Q: What chemical problem does this site pose?

A: The target, an alginate lyase domain-containing protein from Pseudomonadota, presents a largely helical surface where greasy side chains mingle with polar and positively charged ones. A binder must cover the former without burying the latter unpartnered. All structures and outcomes here are computed rather than measured, with each effect drawn from comparing predicted interfaces.

Q: The target sequence is: MSKGAWSKFPYAEKAYIYTGAALKKNWDRLHRGDAEPWPDDESVQEAWRLYHQGEFQKAAESGLKAGIAGYAAANKATAIYANYLEKDAGRKLALFEEVARRAEEQQKAEPKYPNAYYLHAYALGRYSQGISVVKALAQGLGGKIKDSLTKAIKPTAPRRMKASNTSPRPSSSIPIPPSPASNMPTPW

The starting design, a 63-residue minibinder, is: MSKKKLSKEELIEFLLYRFIAVDPDLAADFPESDNEEVFLEKLKNTLKSASKYEKLIEEFEKS

The two are predicted to dock like this:
């Protein structure tokens, strides 16, 4: 049975469309919360462009087509859609299971990539909220989540470095439109 | 189907790590193992007033 069309993001705006160089120019702001590195692969860039625009189903499809390097975009699009937009409890659980499975696949290919472990912990966490506590414990989800959180720890990043306030910061008096991702699952 | 007895410690651990995993701020701040116990203790204190959390533990401990 084919997967149906996903519900559309209800707050689409032209400000969320990062055409051409705009995606790279805004990358650090859009990914301050997850510290995702800028991808060199144009197909991965397109998956993230679709994600930030709110085209979650297209982002997931494009990310998977890009191969392992696109899995973070596909997983993030899928997880955000499942958490905030999917109304059917069964489909929501299936989507979180799929994110976890794809994150495990990415971990095998890229074992030192922290966001494959972060997305895994998130997906298992949200999945476990949709089942009984007894069932979650029987599956060992506490230990699996702990293990993934531990492996998701990133080295010291510029946003976490202690620096004097004399350094310029990308803070602006002009509001920068938020992406769906920065407003919904990762507010930083 | 299993009649395996589940411990209170497993329940508490599960609830804490789940809470961390679904909160982006807590997940980002999750510490290396040397500081984990202090982090978890502070989190437990923050959650102790959550009636839903206490009810789950009480329900589980009744056998």
């Amino acid at each position: 049975m084919s997967k149906g069309a996903w519900s559309k993001f209800p707050y689409a705006e032209k400000a969320y469309i990062y055409t051409g160089a705009a995606l790279k120019k805004n990358w650090d702001r859009l990914h301050r919360g997850d510290a995702e590195p800028w991808p060199d692969d144009e197909s991965v860039q397109e998956a993230w462009r679709l994600y930030h625009q709110g085209e979650f189903q297209k982002a997931a499809e494009s990310g998977l087509k890009a191969g392992i390097a696109g899995y973070a975009a596909a997983n993030k699009a899928t997880a955000i859609y499942a958490n905030y937009l999917e109304k059917d409890a069964g489909r929501k659980l299936a989507l979180f299971e799929e994110v976890a499975r794809r994150a495990e696949e990415q971990q095998k290919a890229e074992p030192k990539y922290p966001n494959a472990y972060y997305l895994h912990a998130y997906a298992l966490g949200r999945y476990s909220q949709g089942i009984s506590v007894v069932k979650a414990l029987a599956q060992g989800l506490g230990g699996k989540i702990k293990d993934s959180l531990t492996k998701a720890i990133k080295p010291t990043a510029p946003r976490r470095m202690k620096a004097s306030n004399t350094s310029p910061r990308p803070s602006s008096s002009i509001p920068i439109p938020p992406s769906p991702a920065s407003n919904m699952p990762t507010p930083w | 189907m299993s009649k395996k007895k589940l411990s209170k410690e497993e329940l508490i651990e599960f609830l804490l790590y789940r809470f961390i995993a679904v909160d982006p701020d807590l997940a980002a701040d999750f510490p290396e193992s040397d500081n984990e116990e202090v982090f978890l203790e502070k989190l437990k204190n923050t959650l102790k007033s959550a009636s839903k959390y206490e009810k789950l533990i009480e329900e589980f401990e009744k056998s």

Weaker or stronger: the binder with D34G+N35D? Both loop residues lack steady contact with the target.

A: Much weaker, by prediction. The replacements make no steady contact either, although binder Glu13 gains a salt bridge to target Lys146. The contacts don't explain the loss.

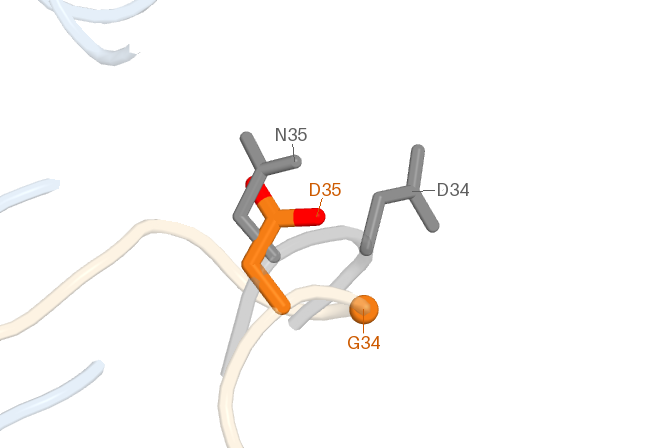
D34G+N35D, with no target residue near enough to draw; close-ups show old side chains in gray, new ones in orange and target residues in blue. The close-ups each come from a single predicted structure, whose polar contacts are dashed; the discussion ignores those that don't recur across predictions.

Q: In helix 2, binder Ala28 grazes target Arg159 and Arg160, while Glu32 rests on target Ile153. Assume A28S+E32R were introduced. Is binding predicted to drop?

A: Yes, predicted to drop sharply, with no reliable placement of the binder. Trading an acid for arginine near basic target residues may cause repulsion, but the swaps can't be separated.

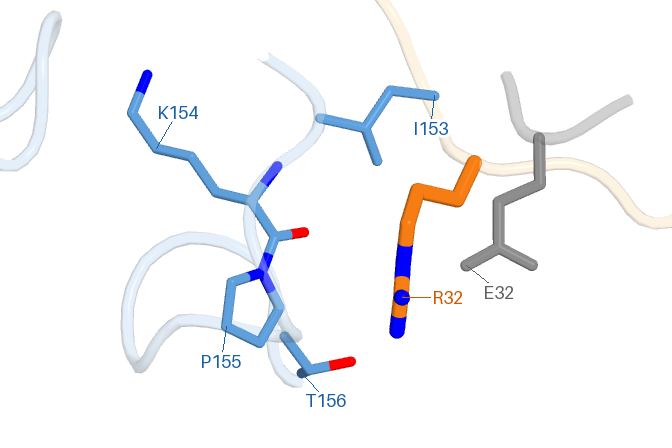
E32R beside target Ile153, Lys154, Pro155 and Thr156.

Q: Binder Glu36, in helix 3, only brushes target Lys146. Assess whether the E36P variant is likely to gain or lose affinity.

A: Likely to lose a great deal, and the binding arrangement becomes uncertain. Proline lacks the backbone NH used in helical hydrogen bonds, so it may disturb the binder's fold.

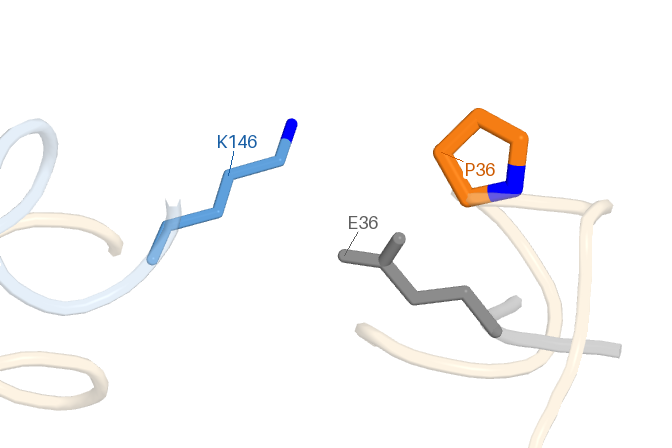
E36P near target Lys146.

Q: Binder Pro31, in helix 2, just reaches target Ile153, and Phe60, in helix 4, lies against target Leu137. Would P31A+F60V likely compromise the hold on the target?

A: Unlikely; the hold would probably tighten. Ala31 settles against Ile153, while Val60 lightly touches target Val133, Val134 and Leu137. The binder shifts, gaining the Glu13 salt bridge to target Lys146 and hydrogen bonds from Arg18 to target Ser128 and from Ala21's backbone to target Tyr118. A more regular helix or reduced bulk may permit this reseating. Both swaps enter the working design.

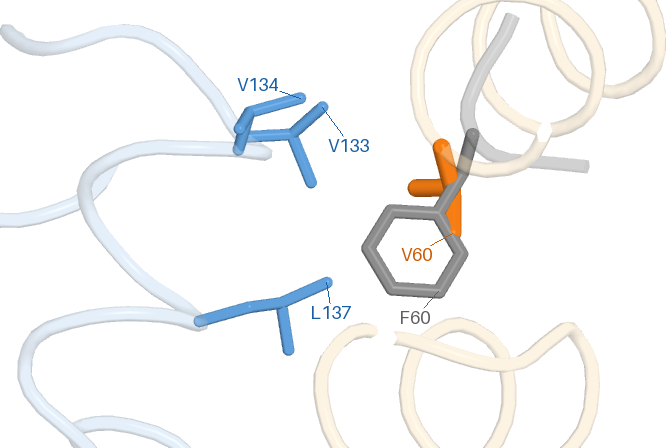
F60V with target Val133, Val134 and Leu137.

Q: Binder Glu13, in helix 1, now pairs with target Lys146. Weaker or stronger with E13Y?

A: Weaker, as modelled. Tyrosine finds no steady partner and the binder moves. Its Ala21 gains target Leu149, but Arg18's hydrogen bond to target Ser128 and Leu56's contact with target Val133 disappear. Losing the charge pair with nothing in its place plausibly contributes, so Glu13 stays.

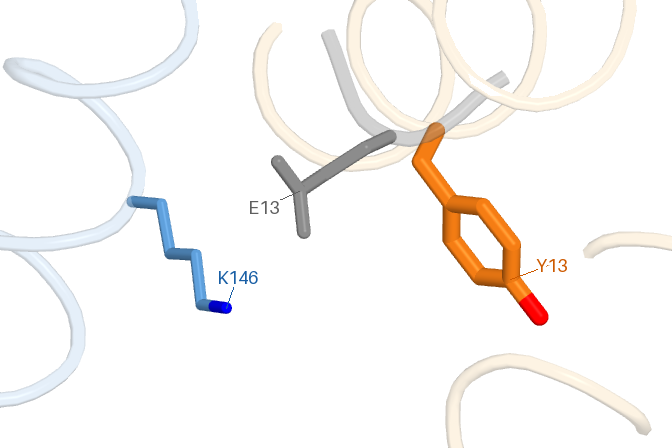
E13Y beside target Lys146.

Q: Binder Leu15, in helix 1, has no steady target contact, and Asp29, in helix 2, forms a salt bridge with target Arg169. Assume L15S+D29W. Is binding predicted to drop?

A: Yes, the predicted drop is large. The binder repositions, and neither newcomer engages the target consistently. The lost salt bridge could be responsible, as could serine weakening the binder's own packing.

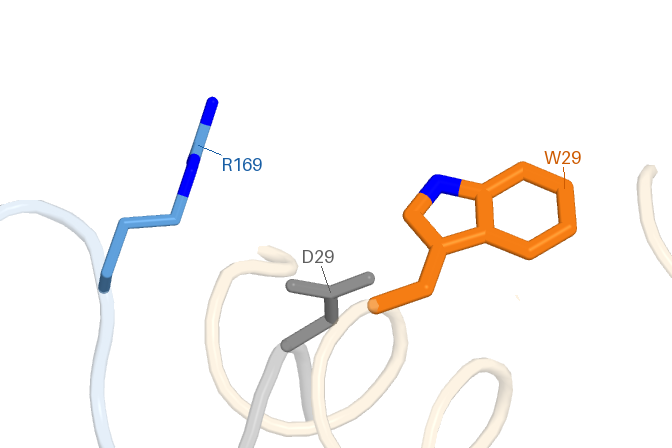
D29W beside target Arg169.

Q: Binder Leu6, in a loop, sits on target Val134 and Leu137, and Ala27, in helix 2, on target Tyr118. Is L6F+A27F likely to gain or lose affinity?

A: Likely to gain. Phe6 covers target Leu137 and Ala138, while Phe27 spans target Tyr118, Leu149, Ala152 and Ile153. As the binder adjusts, its Tyr17 and Ala21 also meet Leu149. The rings probably bury more nonpolar surface, though neither earns the credit alone. The working design takes both.

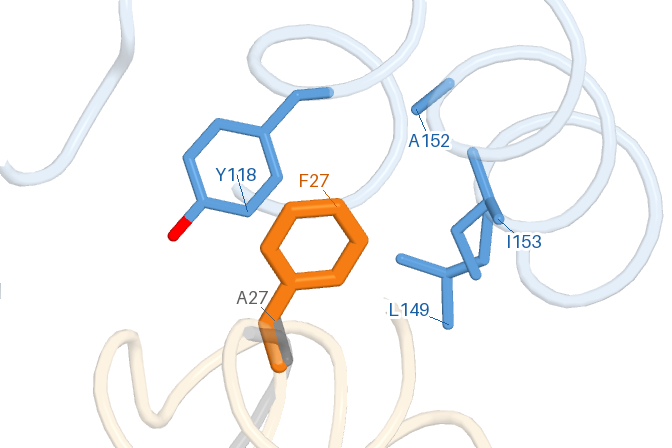
A27F with target Tyr118, Leu149, Ala152 and Ile153.

Q: Binder Arg18, in helix 1, lies along target Gly125 and Gln129 and hydrogen-bonds to the backbone of target Ser128. Ala31 contacts target Ile153. Would R18Y+A31P likely compromise the hold?

A: Yes, likely severely, and no dependable complex emerges. A rigid ring may fit poorly where flexible arginine reaches polar groups. The returning proline could also hurt, although the starting design accommodates it.

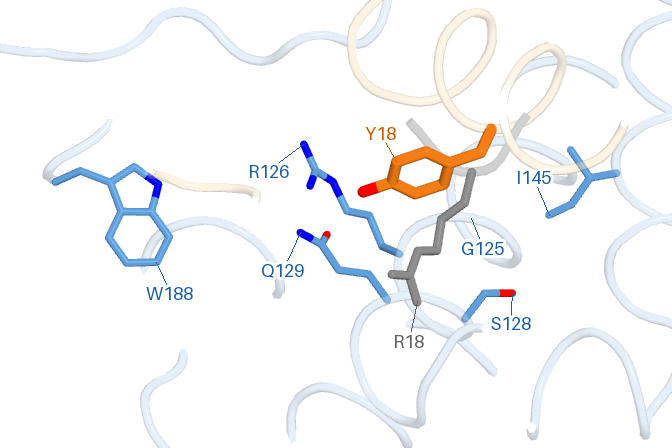
R18Y near target Gly125, Arg126, Ser128 and Gln129.

Q: Binder Ala21, in helix 1, nestles against target Ala121 and Leu149, while Glu37, in helix 3, has no steady target partner. Weaker or stronger with A21G+E37D?

A: Neither; predicted binding is about the same. Gly21 only skims target Tyr118, Tyr122 and Leu149, and Asp37 stays unengaged. The binder shifts and its Glu32 forms a salt bridge with target Arg169, perhaps offsetting the lost methyl group. Neither swap is kept.

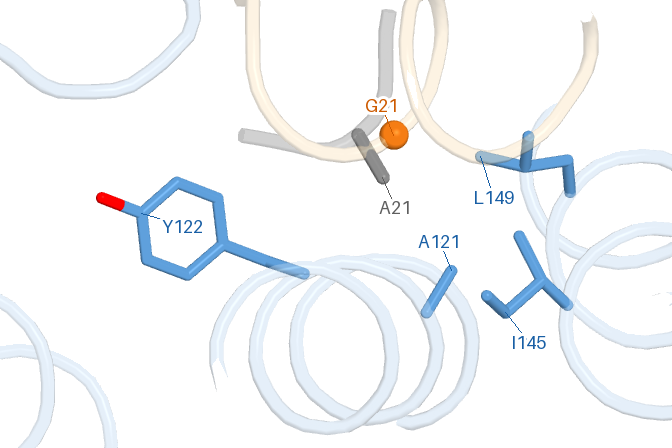
A21G among target Ala121, Tyr122, Ile145 and Leu149.

Q: Binder Phe6 covers target Leu137 and Ala138, and Asp34 still makes no lasting contact. Assume F6L+D34V. Is binding predicted to drop?

A: Yes, predicted to drop. Leu6 keeps only Leu137, and Val34 adds no steady contact. The binder moves, separating its Phe14 from target Leu141 and its Glu59 from target Val133. This fits a benefit from the ring at position 6, but replacing Asp34 may also upset its loop.

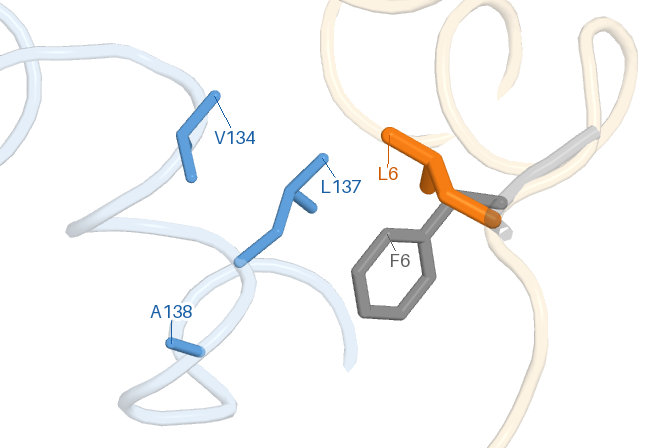
F6L with target Val134, Leu137 and Ala138.

Q: Binder Phe14, in helix 1, is surrounded by target Ser128, Val133, Ala136, Leu137, Leu141 and Gly142. Glu36 now has no steady target contact. Assess F14P+E36Q for gain or loss of affinity.

A: Likely a large loss, with the binder's position left unresolved. Proline is the natural suspect, since it removes a well-enclosed ring and can kink the helix, but the glutamine's share is unknown.

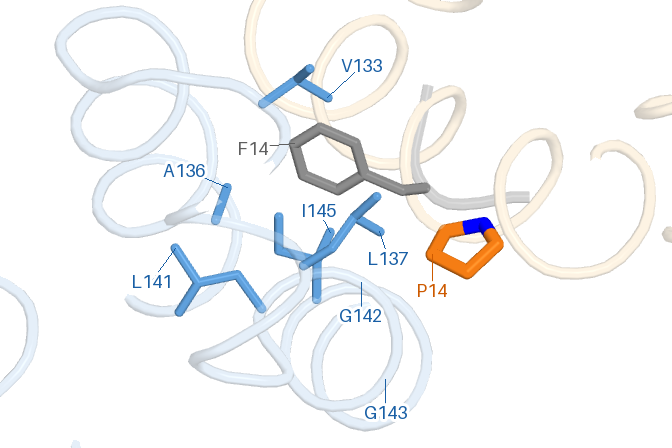
F14P among target Val133, Ala136, Leu137, Leu141 and Gly142.

Q: Binder Tyr17, also in helix 1, leans on target Lys146 and Leu149. Would Y17W likely compromise the hold?

A: Unlikely; it would probably tighten. Tryptophan keeps those partners and adds target Ile145. The binder shifts, giving up Glu13's salt bridge to Lys146 and Arg18's hydrogen bond to the target's Ser128 backbone. The broader ring apparently covers enough nonpolar surface to outweigh those losses, so that salt bridge looks dispensable here. Trp17 joins the working design.

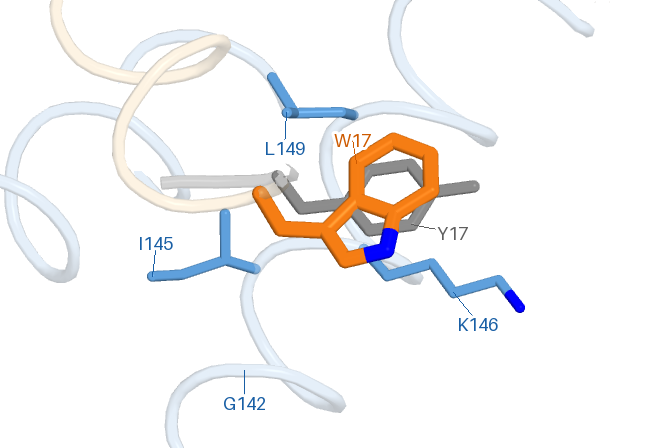
Y17W with target Gly142, Ile145, Lys146 and Leu149.

Q: Binder Leu11, in helix 1, makes only glancing contact with target Val133 and Leu137. Weaker or stronger with L11T?

A: Weaker, in the prediction. Threonine grazes the same residues, and binder Val60 gains packing against target Val133 and Val134. However, binder Phe19, Glu59 and Ser63 lose target Trp188, Val133 and Val134, respectively. Leucine may support the helix arrangement better than a shorter, polar residue does.

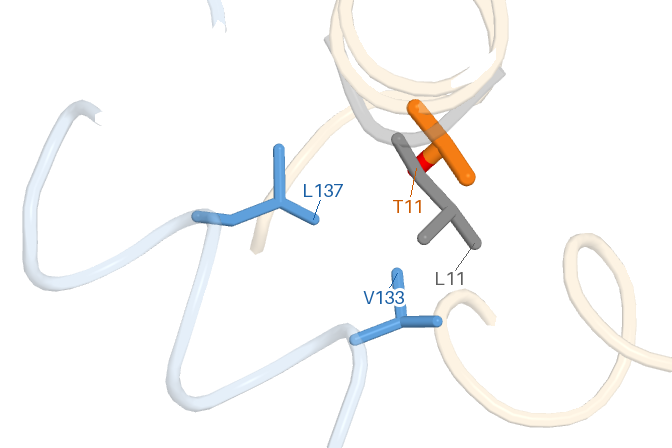
L11T near target Val133 and Leu137.

Q: Binder Val22, in helix 1, presses on target Gly125 and Arg126, with a backbone hydrogen bond to the latter. Glu37 remains unengaged. Assume V22T+E37D. Is binding predicted to drop?

A: Yes, predicted to drop. Thr22 preserves valine's contacts and Asp37 makes no steady ones, but the binder shifts, and its Phe19, Glu59 and Ser63 again lose their partners. A hydroxyl may be costly where a methyl was packed. Since E37D also appears in an earlier neutral pair, suspicion leans toward threonine.

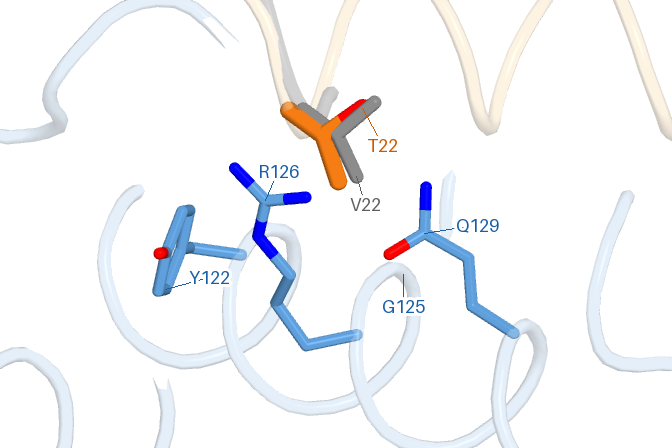
V22T with target Tyr122, Gly125, Arg126 and Gln129.

Q: Binder Ala28 now brushes target Arg169, and Leu40, in helix 3, has no steady target contact. Is A28E+L40A likely to gain or lose affinity?

A: Likely to lose. Glu28 meets target Pro170 without forming a salt bridge to Arg169, and Ala40 stays unengaged. Binder Glu36 gains target Ile153, but Phe19 loses target Trp188 and Glu59 loses target Val133. Trimming Leu40 might loosen the binder's core, though the cause isn't isolated.

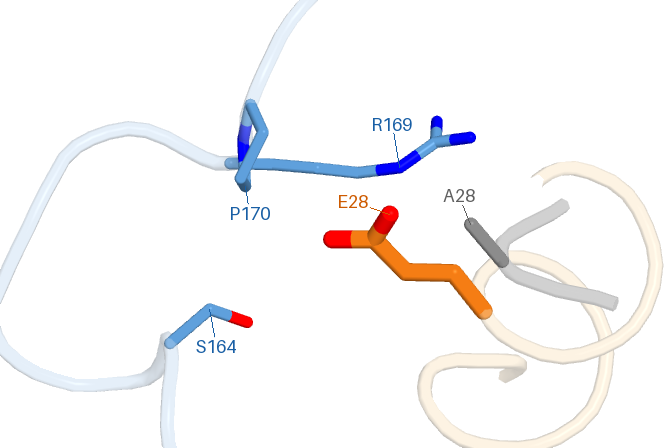
A28E near target Ser164, Arg169 and Pro170.

Q: Binder Glu37 and Ser49, both in helix 3, lack steady target contacts. Would E37D+S49D likely compromise the hold?

A: Unlikely; the hold probably stays the same. Neither aspartate engages the target, which may explain the tolerance. The working design is unchanged.

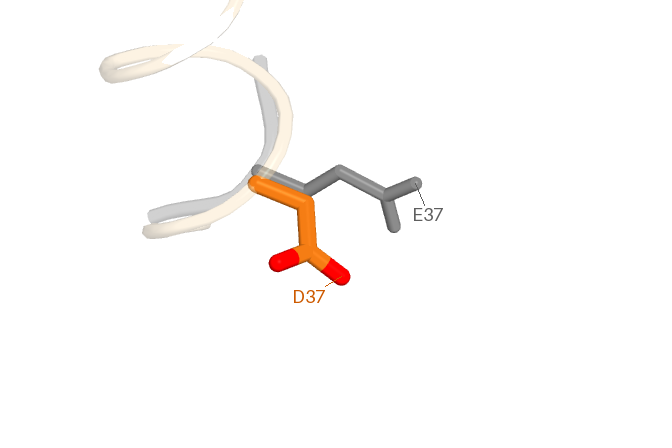
E37D, with no target residue close enough to draw.

Q: Binder Glu59, in helix 4, rests against target Val133. Weaker or stronger with E59Y?

A: Predicted to be weaker. Tyrosine lands on target Val134 instead, and binder Phe19 loses target Trp188. The ring seems to exchange one contact for another without adding coverage, so Glu59 stays.

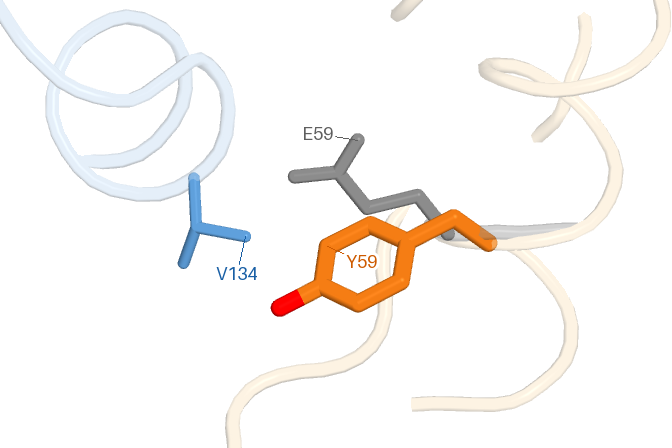
E59Y beside target Val134.

Q: Which design comes out best overall?

A: The one carrying L6F+Y17W+A27F+P31A+F60V. It is predicted to bind far better than the start, and its interface is modelled with confidence.

Its sequence is: MSKKKFSKEELIEFLLWRFIAVDPDLFADFAESDNEEVFLEKLKNTLKSASKYEKLIEEVEKS

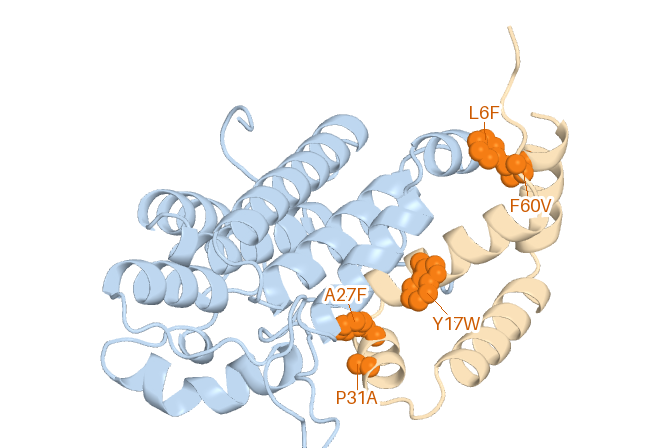
The final complex, with the target in pale blue, the binder in pale orange and side chains that differ from the start as orange spheres.

Q: What does this target want from a binder?

A: The predictions favor aromatic rings over its nonpolar patches. Binder Phe14 and Phe6 cover the region around target Leu137, while Trp17 and Phe27 cover the stretch from target Ile145 to Ile153. Tryptophan at 17 has the clearest support, being the only retained swap made alone.

Between them, binder Ile20 and Ala21 meet target Leu149, while Arg18 and nonpolar Val22 lie over target Gly125. Binder Phe30 and Ala31 rest on target Ile153, and acidic Glu32 pairs with target Arg169. At the edges, binder Leu56 and Glu59 contact target Val133, and Leu15, Phe19 and Leu47 help cover target Trp188. That tryptophan ends the modelled chain, so its contacts deserve caution.

The predictions disfavor proline in the binder's helices, threonine in place of Leu11 and probably Val22, and tyrosine at 13 or 59: a ring seems to pay only where it adds nonpolar coverage. Designs that replace Asp29, Glu32 or Asp34 also fare worse, though always alongside another swap, so the cautious choice is to keep those acids.